# Designing a minibinder against a bacterial DUF4911 domain-containing protein

Target sequence: MMIGERKKQFLVDRCGIGFFKAVLESYEDVAIFSVIDGDRGLIELIYPSAFEDDVRGIMADMANYGITFREVSDVQ

Starting binder, 90 residues: MSEEERERLLRRLERNATKMAEAAEDGDEKLASFFVKLFIKTARKVGDDEEVARILERQVREYARRHGVSAEELLEILREAFERVLRELQ

In silico complex, binder last:
């Protein structure tokens, strides 16, 4: 595991999963996106800490389009 | 700005332009506008309007050619999205 890597899970409206995936695909291989539970809208994102501001900015911009992310801690 | 960072930003512009063309073809106005916003934000970091304009037109025309659709129609749809997004960012 590389130093400075971030691994976070988010809940997002189901309609937003495809939107977010399409947006992340416009960046080079900076982030790994996984759908953990599509019915719940649970996703996982792995990215370098240097990409943190980009991730936060993308999510803030998507909120302006009505797509909201809620960071989740451990589901257990 | 380093040469490596500039190259990375130019590649991001290329990807954004392709994605906005795809969204425009799909009729997904919200997604197209979102990629336009990302394109503009990245373009402002590059600071070379002529290079940015060339990338946009090239990528949209290349997308249109590959998919057998009218580049002029896609550019018209995107022009409206650019105008709208630029007003938001002002």

On the target, F19, A22, V23, M62 and Y65 form a hydrophobic patch. Nearby, S26 and Y27 lead into a loop, and E25, E28, D29, D54 and D61 supply negative charge. The binder's helix 2 covers the patch with L31, F34 and F35, while its helix 1 offers arginines and a lysine to the acidic rim.

Every structure and outcome here is a computational prediction, and none comes from an assay. Mutations always refer to the binder, and each variant is built on and compared with the best design so far.

## The hydrophobic patch and the neighbouring loop

What does N16->Q/F34->M do, with one mutation in each of these helices?

Result: Predicted affinity rises. Binder N16 has a hydrogen bond to target S26, whereas Q16 only grazes S26 and Y27. The flexible M34 keeps most of the ring's contacts, exchanging target M62 for I58. These contacts do not clearly explain the gain, and both mutations carry forward.

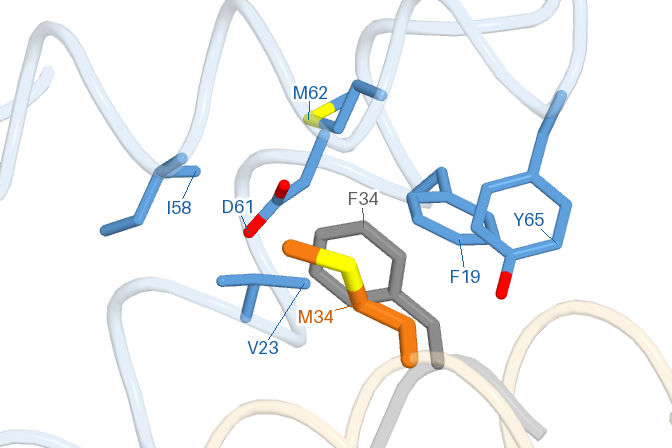
F34->M beside target F19, V23, I58, D61, M62 and Y65, with the old side chain gray, the new one orange and target residues blue. These views use one predicted model apiece and draw its polar contacts as dashes; the description keeps to bonds found in a majority of the models.

How does L9->A/S33->A/L38->P fare?

Result: It is expected to hurt, and no reliable binding pose emerges. Beforehand, binder L9 and S33 have little or no target contact, while L38 rests against target Y27. Proline cannot donate a backbone hydrogen bond and may distort helix 2.

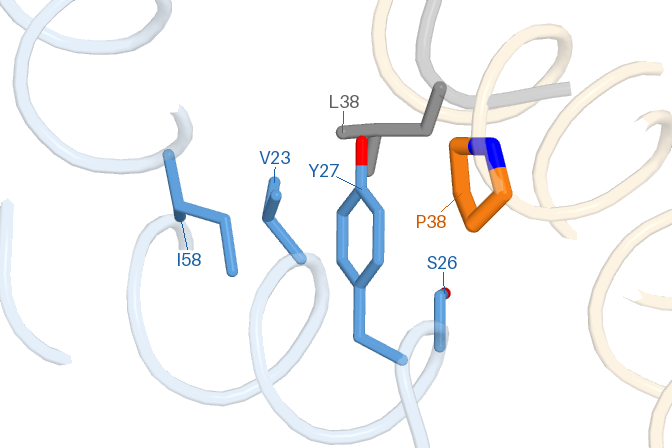
L38->P near target V23, S26, Y27 and I58.

What about R15->H/Q16->N/K41->R, which restores the original asparagine?

Result: Predicted affinity falls sharply, and the binder's placement becomes uncertain. Binder R15 normally lies against target S26 and hydrogen-bonds to the Y27 backbone, which a shorter, mostly neutral histidine may be unable to do. Arginine at 41 keeps the charge that pairs with target D61, but its effect cannot be separated out.

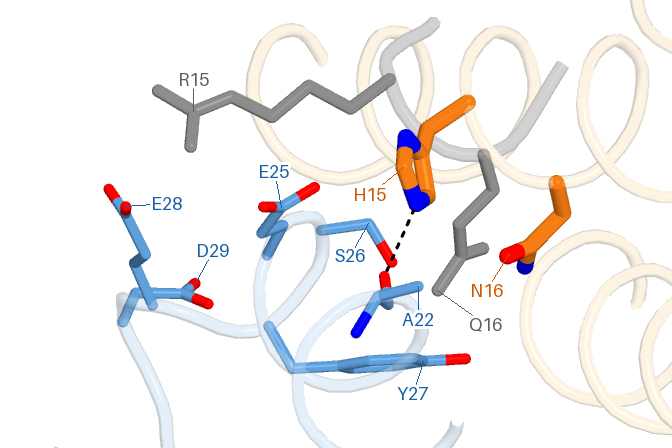
R15->H/Q16->N beside target residues E25 to D29.

What follows from R12->W/M34->Y/L38->G?

Result: The combination is predicted to be strongly deleterious and yields no trustworthy pose. Tryptophan cannot reproduce binder R12's salt bridge to target E28. Tyrosine brings a hydroxyl to a largely nonpolar site, and glycine removes the side chain facing target Y27 while probably loosening the helix.

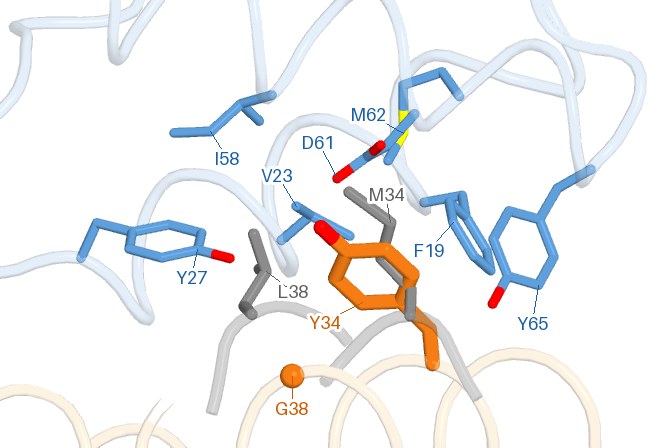
M34->Y/L38->G among target F19, V23, Y27, I58, D61, M62 and Y65.

## Helix 2 and the charged flanks

Where does L31->K/M34->F/K45->R take the design?

Result: Predicted affinity is lower. Binder K31 still touches target F19 but loses A22, and R45 lacks the lysine's salt bridge to target D54. F34 resumes its original contacts. Binder R11 and R15 gain salt bridges to target E28, but these may not offset placing a charge on the hydrophobic patch.

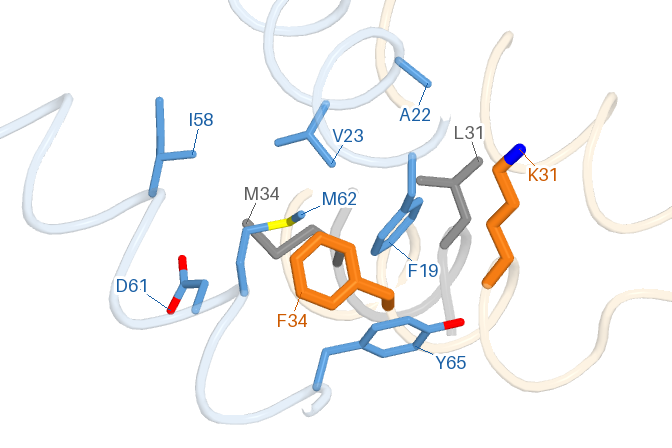
L31->K/M34->F near target F19, A22, V23, M62 and Y65.

What happens with S33->A/L38->M, two helix-friendly replacements?

Result: The pair is expected to hurt badly, and the model cannot settle on a pose. Binder S33 only brushes target Y65, and methionine could plausibly replace leucine against target Y27. The earlier contacts do not explain so large a loss.

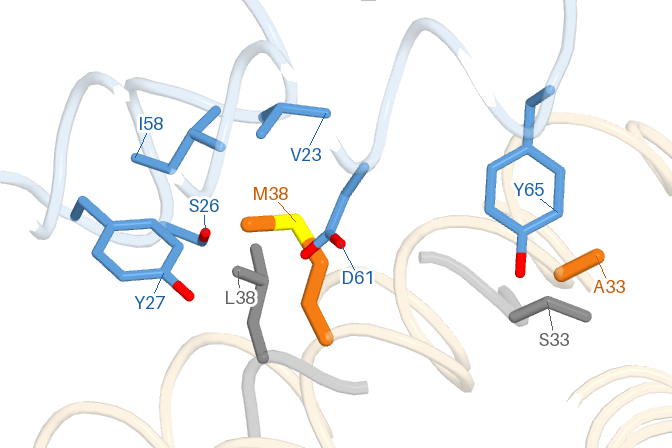
L38->M/S33->A near target V23, Y27, I58, D61 and Y65.

How does the binder respond to R12->I/L31->I/K45->E?

Result: Predicted affinity drops steeply, with no dependable pose. The variant removes the positive charges that pair with target E28 and D54, and may put an acid near D54. Isoleucine at 31 also branches closer to the backbone than leucine, possibly changing the fit against target F19 and A22.

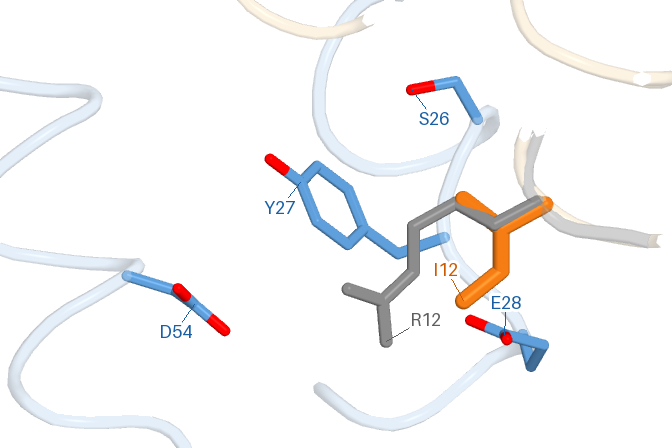
R12->I, laid onto the earlier design's pose, near target S26, Y27, E28 and D54.

And Q16->L/S33->D/M34->F?

Result: This variant is predicted to be deleterious, and its pose is unresolved. Binder positions 16 and 33 have only glancing contacts beforehand, so they explain little. Leucine removes hydrogen-bonding capacity near target S26 and Y27, and aspartate is a poor helix former that adds negative charge against an acidic target.

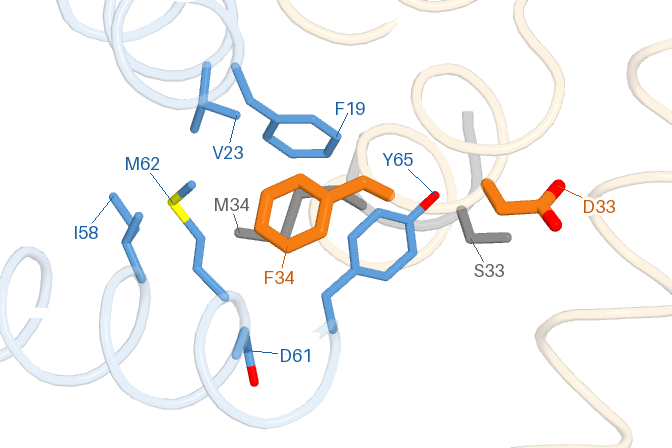
M34->F/S33->D beside target F19, V23, D61, M62 and Y65.

What comes of R12->H/K30->F/F35->I?

Result: Predicted affinity is much lower, and no convincing complex forms in the model. Histidine probably cannot sustain binder R12's salt bridge to target E28. The variant also replaces the lysine lying against target Y65 and the ring covering target A22, V23 and S26, so the cause remains open.

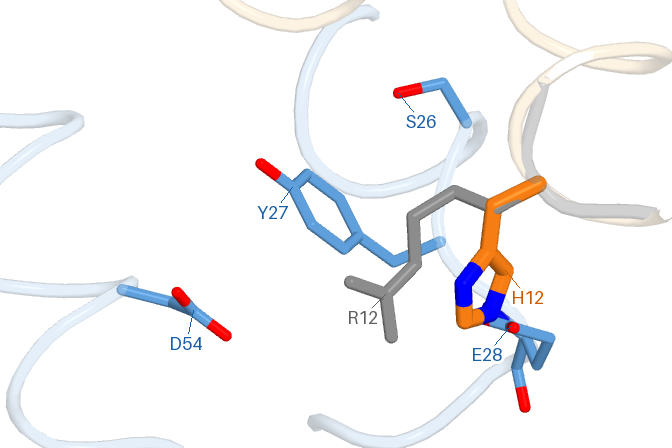
R12->H, superimposed on the earlier design's pose, near target S26, Y27, E28 and D54.

## The face of helix 2

What is the effect of K30->L/M34->F/F35->M?

Result: It is expected to help. Binder L30 keeps the contact with target Y65 and adds F19, while F34 again reaches M62 instead of I58. M35 retains only target V23, and binder K45 loses its salt bridge to D54. Better nonpolar coverage of target F19 may contribute, though F34 also appears in losing variants and cannot take the credit alone. All three mutations are kept.

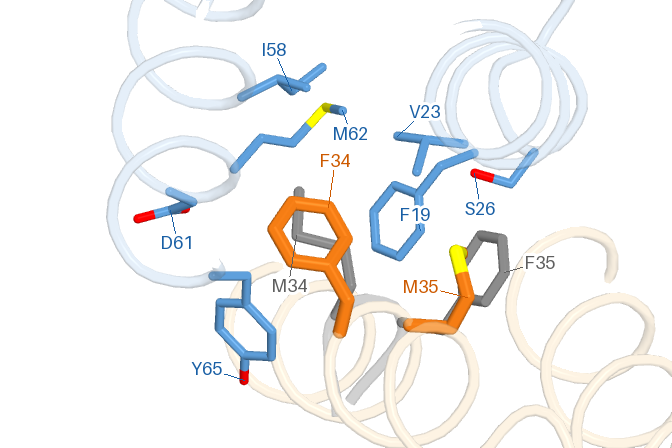
M34->F/F35->M against target F19, V23, S26, I58, D61, M62 and Y65.

How does this new background take R8->H/L31->K/L38->Y?

Result: Predicted affinity falls a long way, leaving no credible pose. Histidine replaces an arginine paired with target E28, and lysine again brings charge to target F19 and A22. Binder L38 only skims target V23, Y27 and D61, but tyrosine may be too bulky for that space.

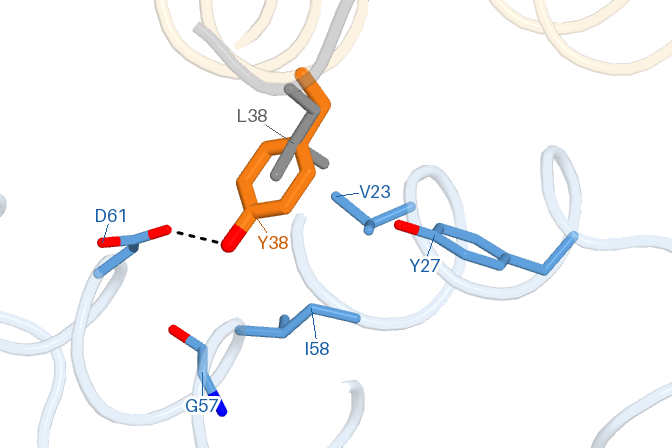
L38->Y near target V23, Y27, G57, I58 and D61.

What does K37->Y/L38->E/K45->A bring?

Result: Predicted affinity rises substantially. Binder Y37 trades a salt bridge with target D61 for packing against D61 and Y65. E38 packs against target Y27 and hydrogen-bonds to it, although it also sits close to the like-charged D61. Little is given up at 45, where lysine hardly reaches target D54.

Elsewhere, binder R8 gains a salt bridge to target D29 and packing with F51, while binder R15 loses packing with target E28, and binder L30 with target Y65. The new ring contact and hydrogen bond plausibly outweigh the costs, and the three mutations go forward together.

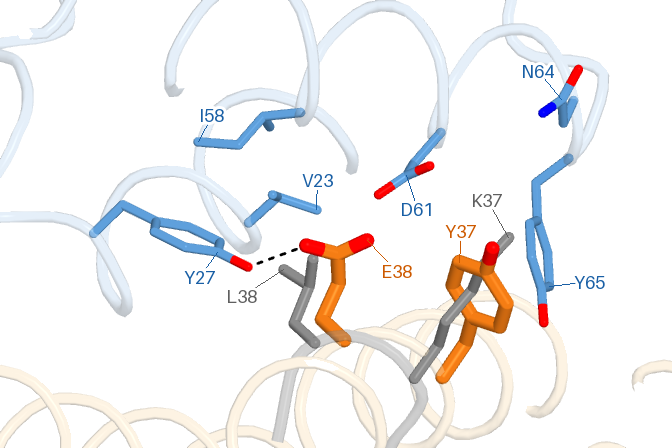
K37->Y/L38->E beside target V23, Y27, I58, D61, N64 and Y65.

## The acidic rim and the edge of the patch

What should we expect from R15->K/K19->P/L30->F?

Result: The predicted effect is strongly deleterious. Binder K15 keeps its charge but not the salt bridge to target D29, and binder R8 loses D29 too. Proline at 19 gives up the salt bridge to target E25 and may bend helix 1. Binder F30 adds target Y65 and I67, evidently without making up the difference.

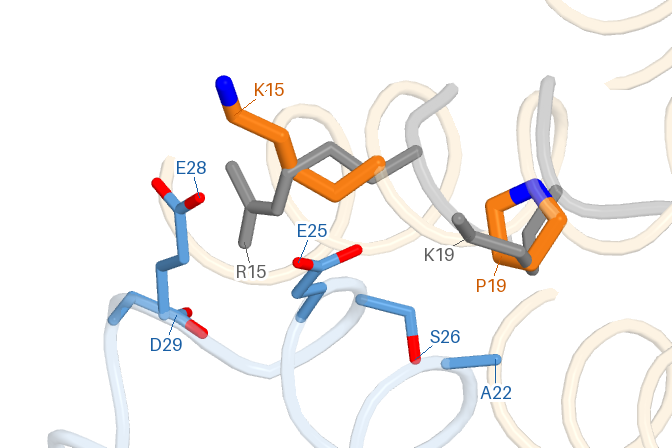
R15->K/K19->P near target A22, E25, S26, E28 and D29.

Where does R15->G/Q16->V/S33->E leave the design?

Result: Predicted affinity falls. Binder R8, R12 and position 15 all lose their salt bridges to target D29, though R8 finds D54. Binder Q16 hydrogen-bonds to target Y27 in the best design so far, whereas valine can only pack against it. E33, like serine, just brushes target Y65. The lost polar contacts are a likely cause.

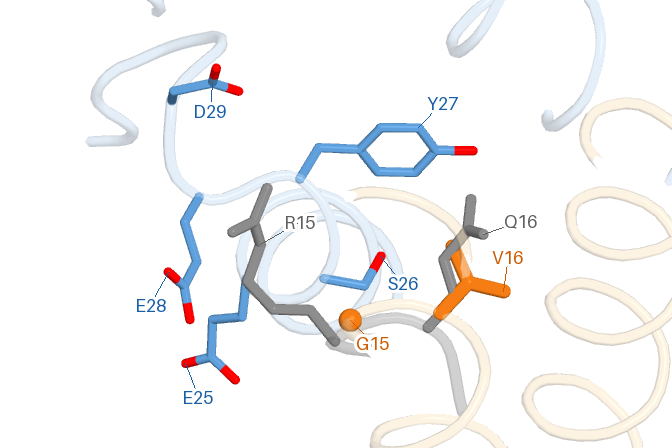
R15->G/Q16->V beside target E25, S26, Y27, E28 and D29.

What about R15->N/Q16->L/K41->M?

Result: These mutations are expected to hurt considerably. Binder N15 and L16 both touch target S26, but the salt bridge to D29 and the hydrogen bond to Y27 disappear. M41 abandons the salt bridge to target D61, removing a positive charge that may also ease D61's repulsion of binder E38.

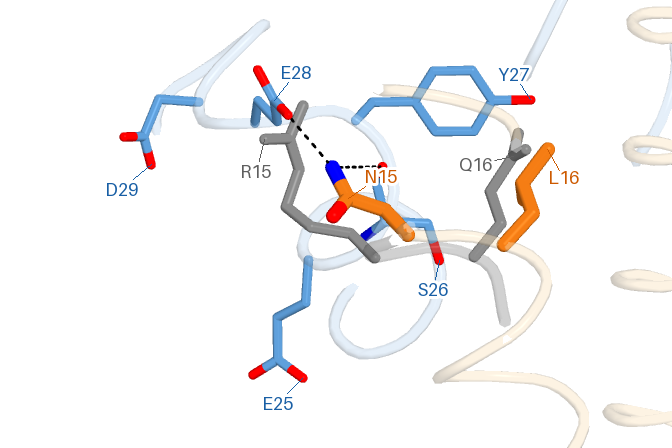
R15->N/Q16->L near target E25, S26, Y27, E28 and D29.

How does R15->L/L31->V/E38->Y turn out?

Result: Predicted affinity is far lower, and the pose cannot be assigned with confidence. Leucine cannot pair with target D29, and valine has less reach toward target F19 and A22. Tyrosine replaces the glutamate bonded to target Y27, and its bulk may again fit poorly.

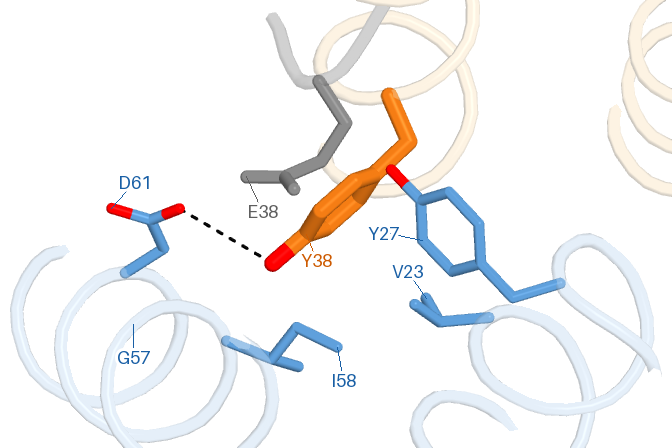
E38->Y among target V23, Y27, G57, I58 and D61.

What does L30->Q/Y37->F change?

Result: Predicted affinity falls markedly. Yet binder Q30 still touches target F19, F37 still packs against target D61 and Y65, and binder S33 gains a backbone hydrogen bond to Y65. The contacts do not account for the loss. A polar amide may suit target F19 poorly, or the tyrosine hydroxyl may matter.

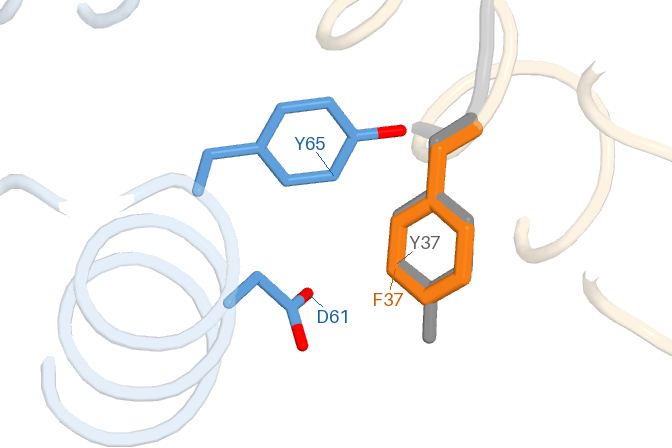
Y37->F beside target D61 and Y65.

## The whole interface

The best design overall carries N16->Q/K30->L/F35->M/K37->Y/L38->E/K45->A, with position 34 back at its original phenylalanine. Its predicted affinity is far higher than that of the starting binder, and its interface is modelled with confidence.

Final sequence: MSEEERERLLRRLERQATKMAEAAEDGDELLASFMVYEFIKTARAVGDDEEVARILERQVREYARRHGVSAEELLEILREAFERVLRELQ

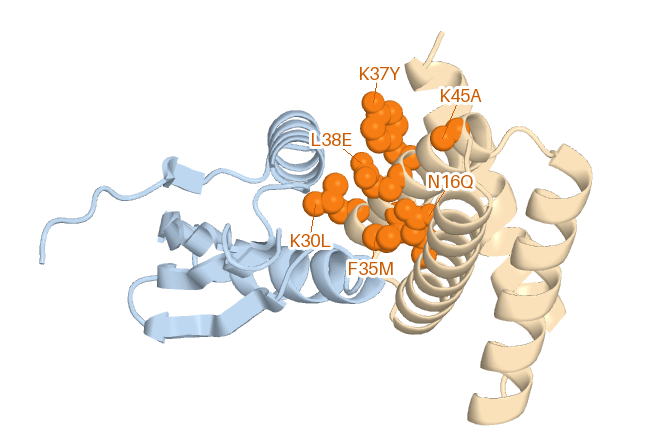
The final complex, with the target pale blue, the binder pale orange and side chains that differ from the start as orange spheres.

What does this target want from a binder? Since no mutation is tested alone, the preferences are inferred from combinations. Over the hydrophobic patch, the predictions favor nonpolar side chains on helix 2: leucines at binder positions 30 and 31 against target F19, phenylalanine at 34 reaching from F19 to Y65, and methionine at 35 on V23. At the edge, they favor tyrosine at 37 against target D61 and Y65, with glutamate at 38 and glutamine at 16 hydrogen-bonding to target Y27.

Around the acidic rim, the predictions favor long, positive side chains. Binder R8, R12 and R15 converge on target D29, with R12 also reaching D54, while binder K19 pairs with target E25 and binder K41 with target D61. Not every charge is needed, since the best design does without the lysines at 30, 37 and 45.

The predictions argue against proline or glycine within these helices, lysine or beta-branched residues at 31, and tyrosine at 38. Every variant that replaces R12, R15, L31 or the inconspicuous S33 has lower predicted affinity, so these binder positions are best left as they are.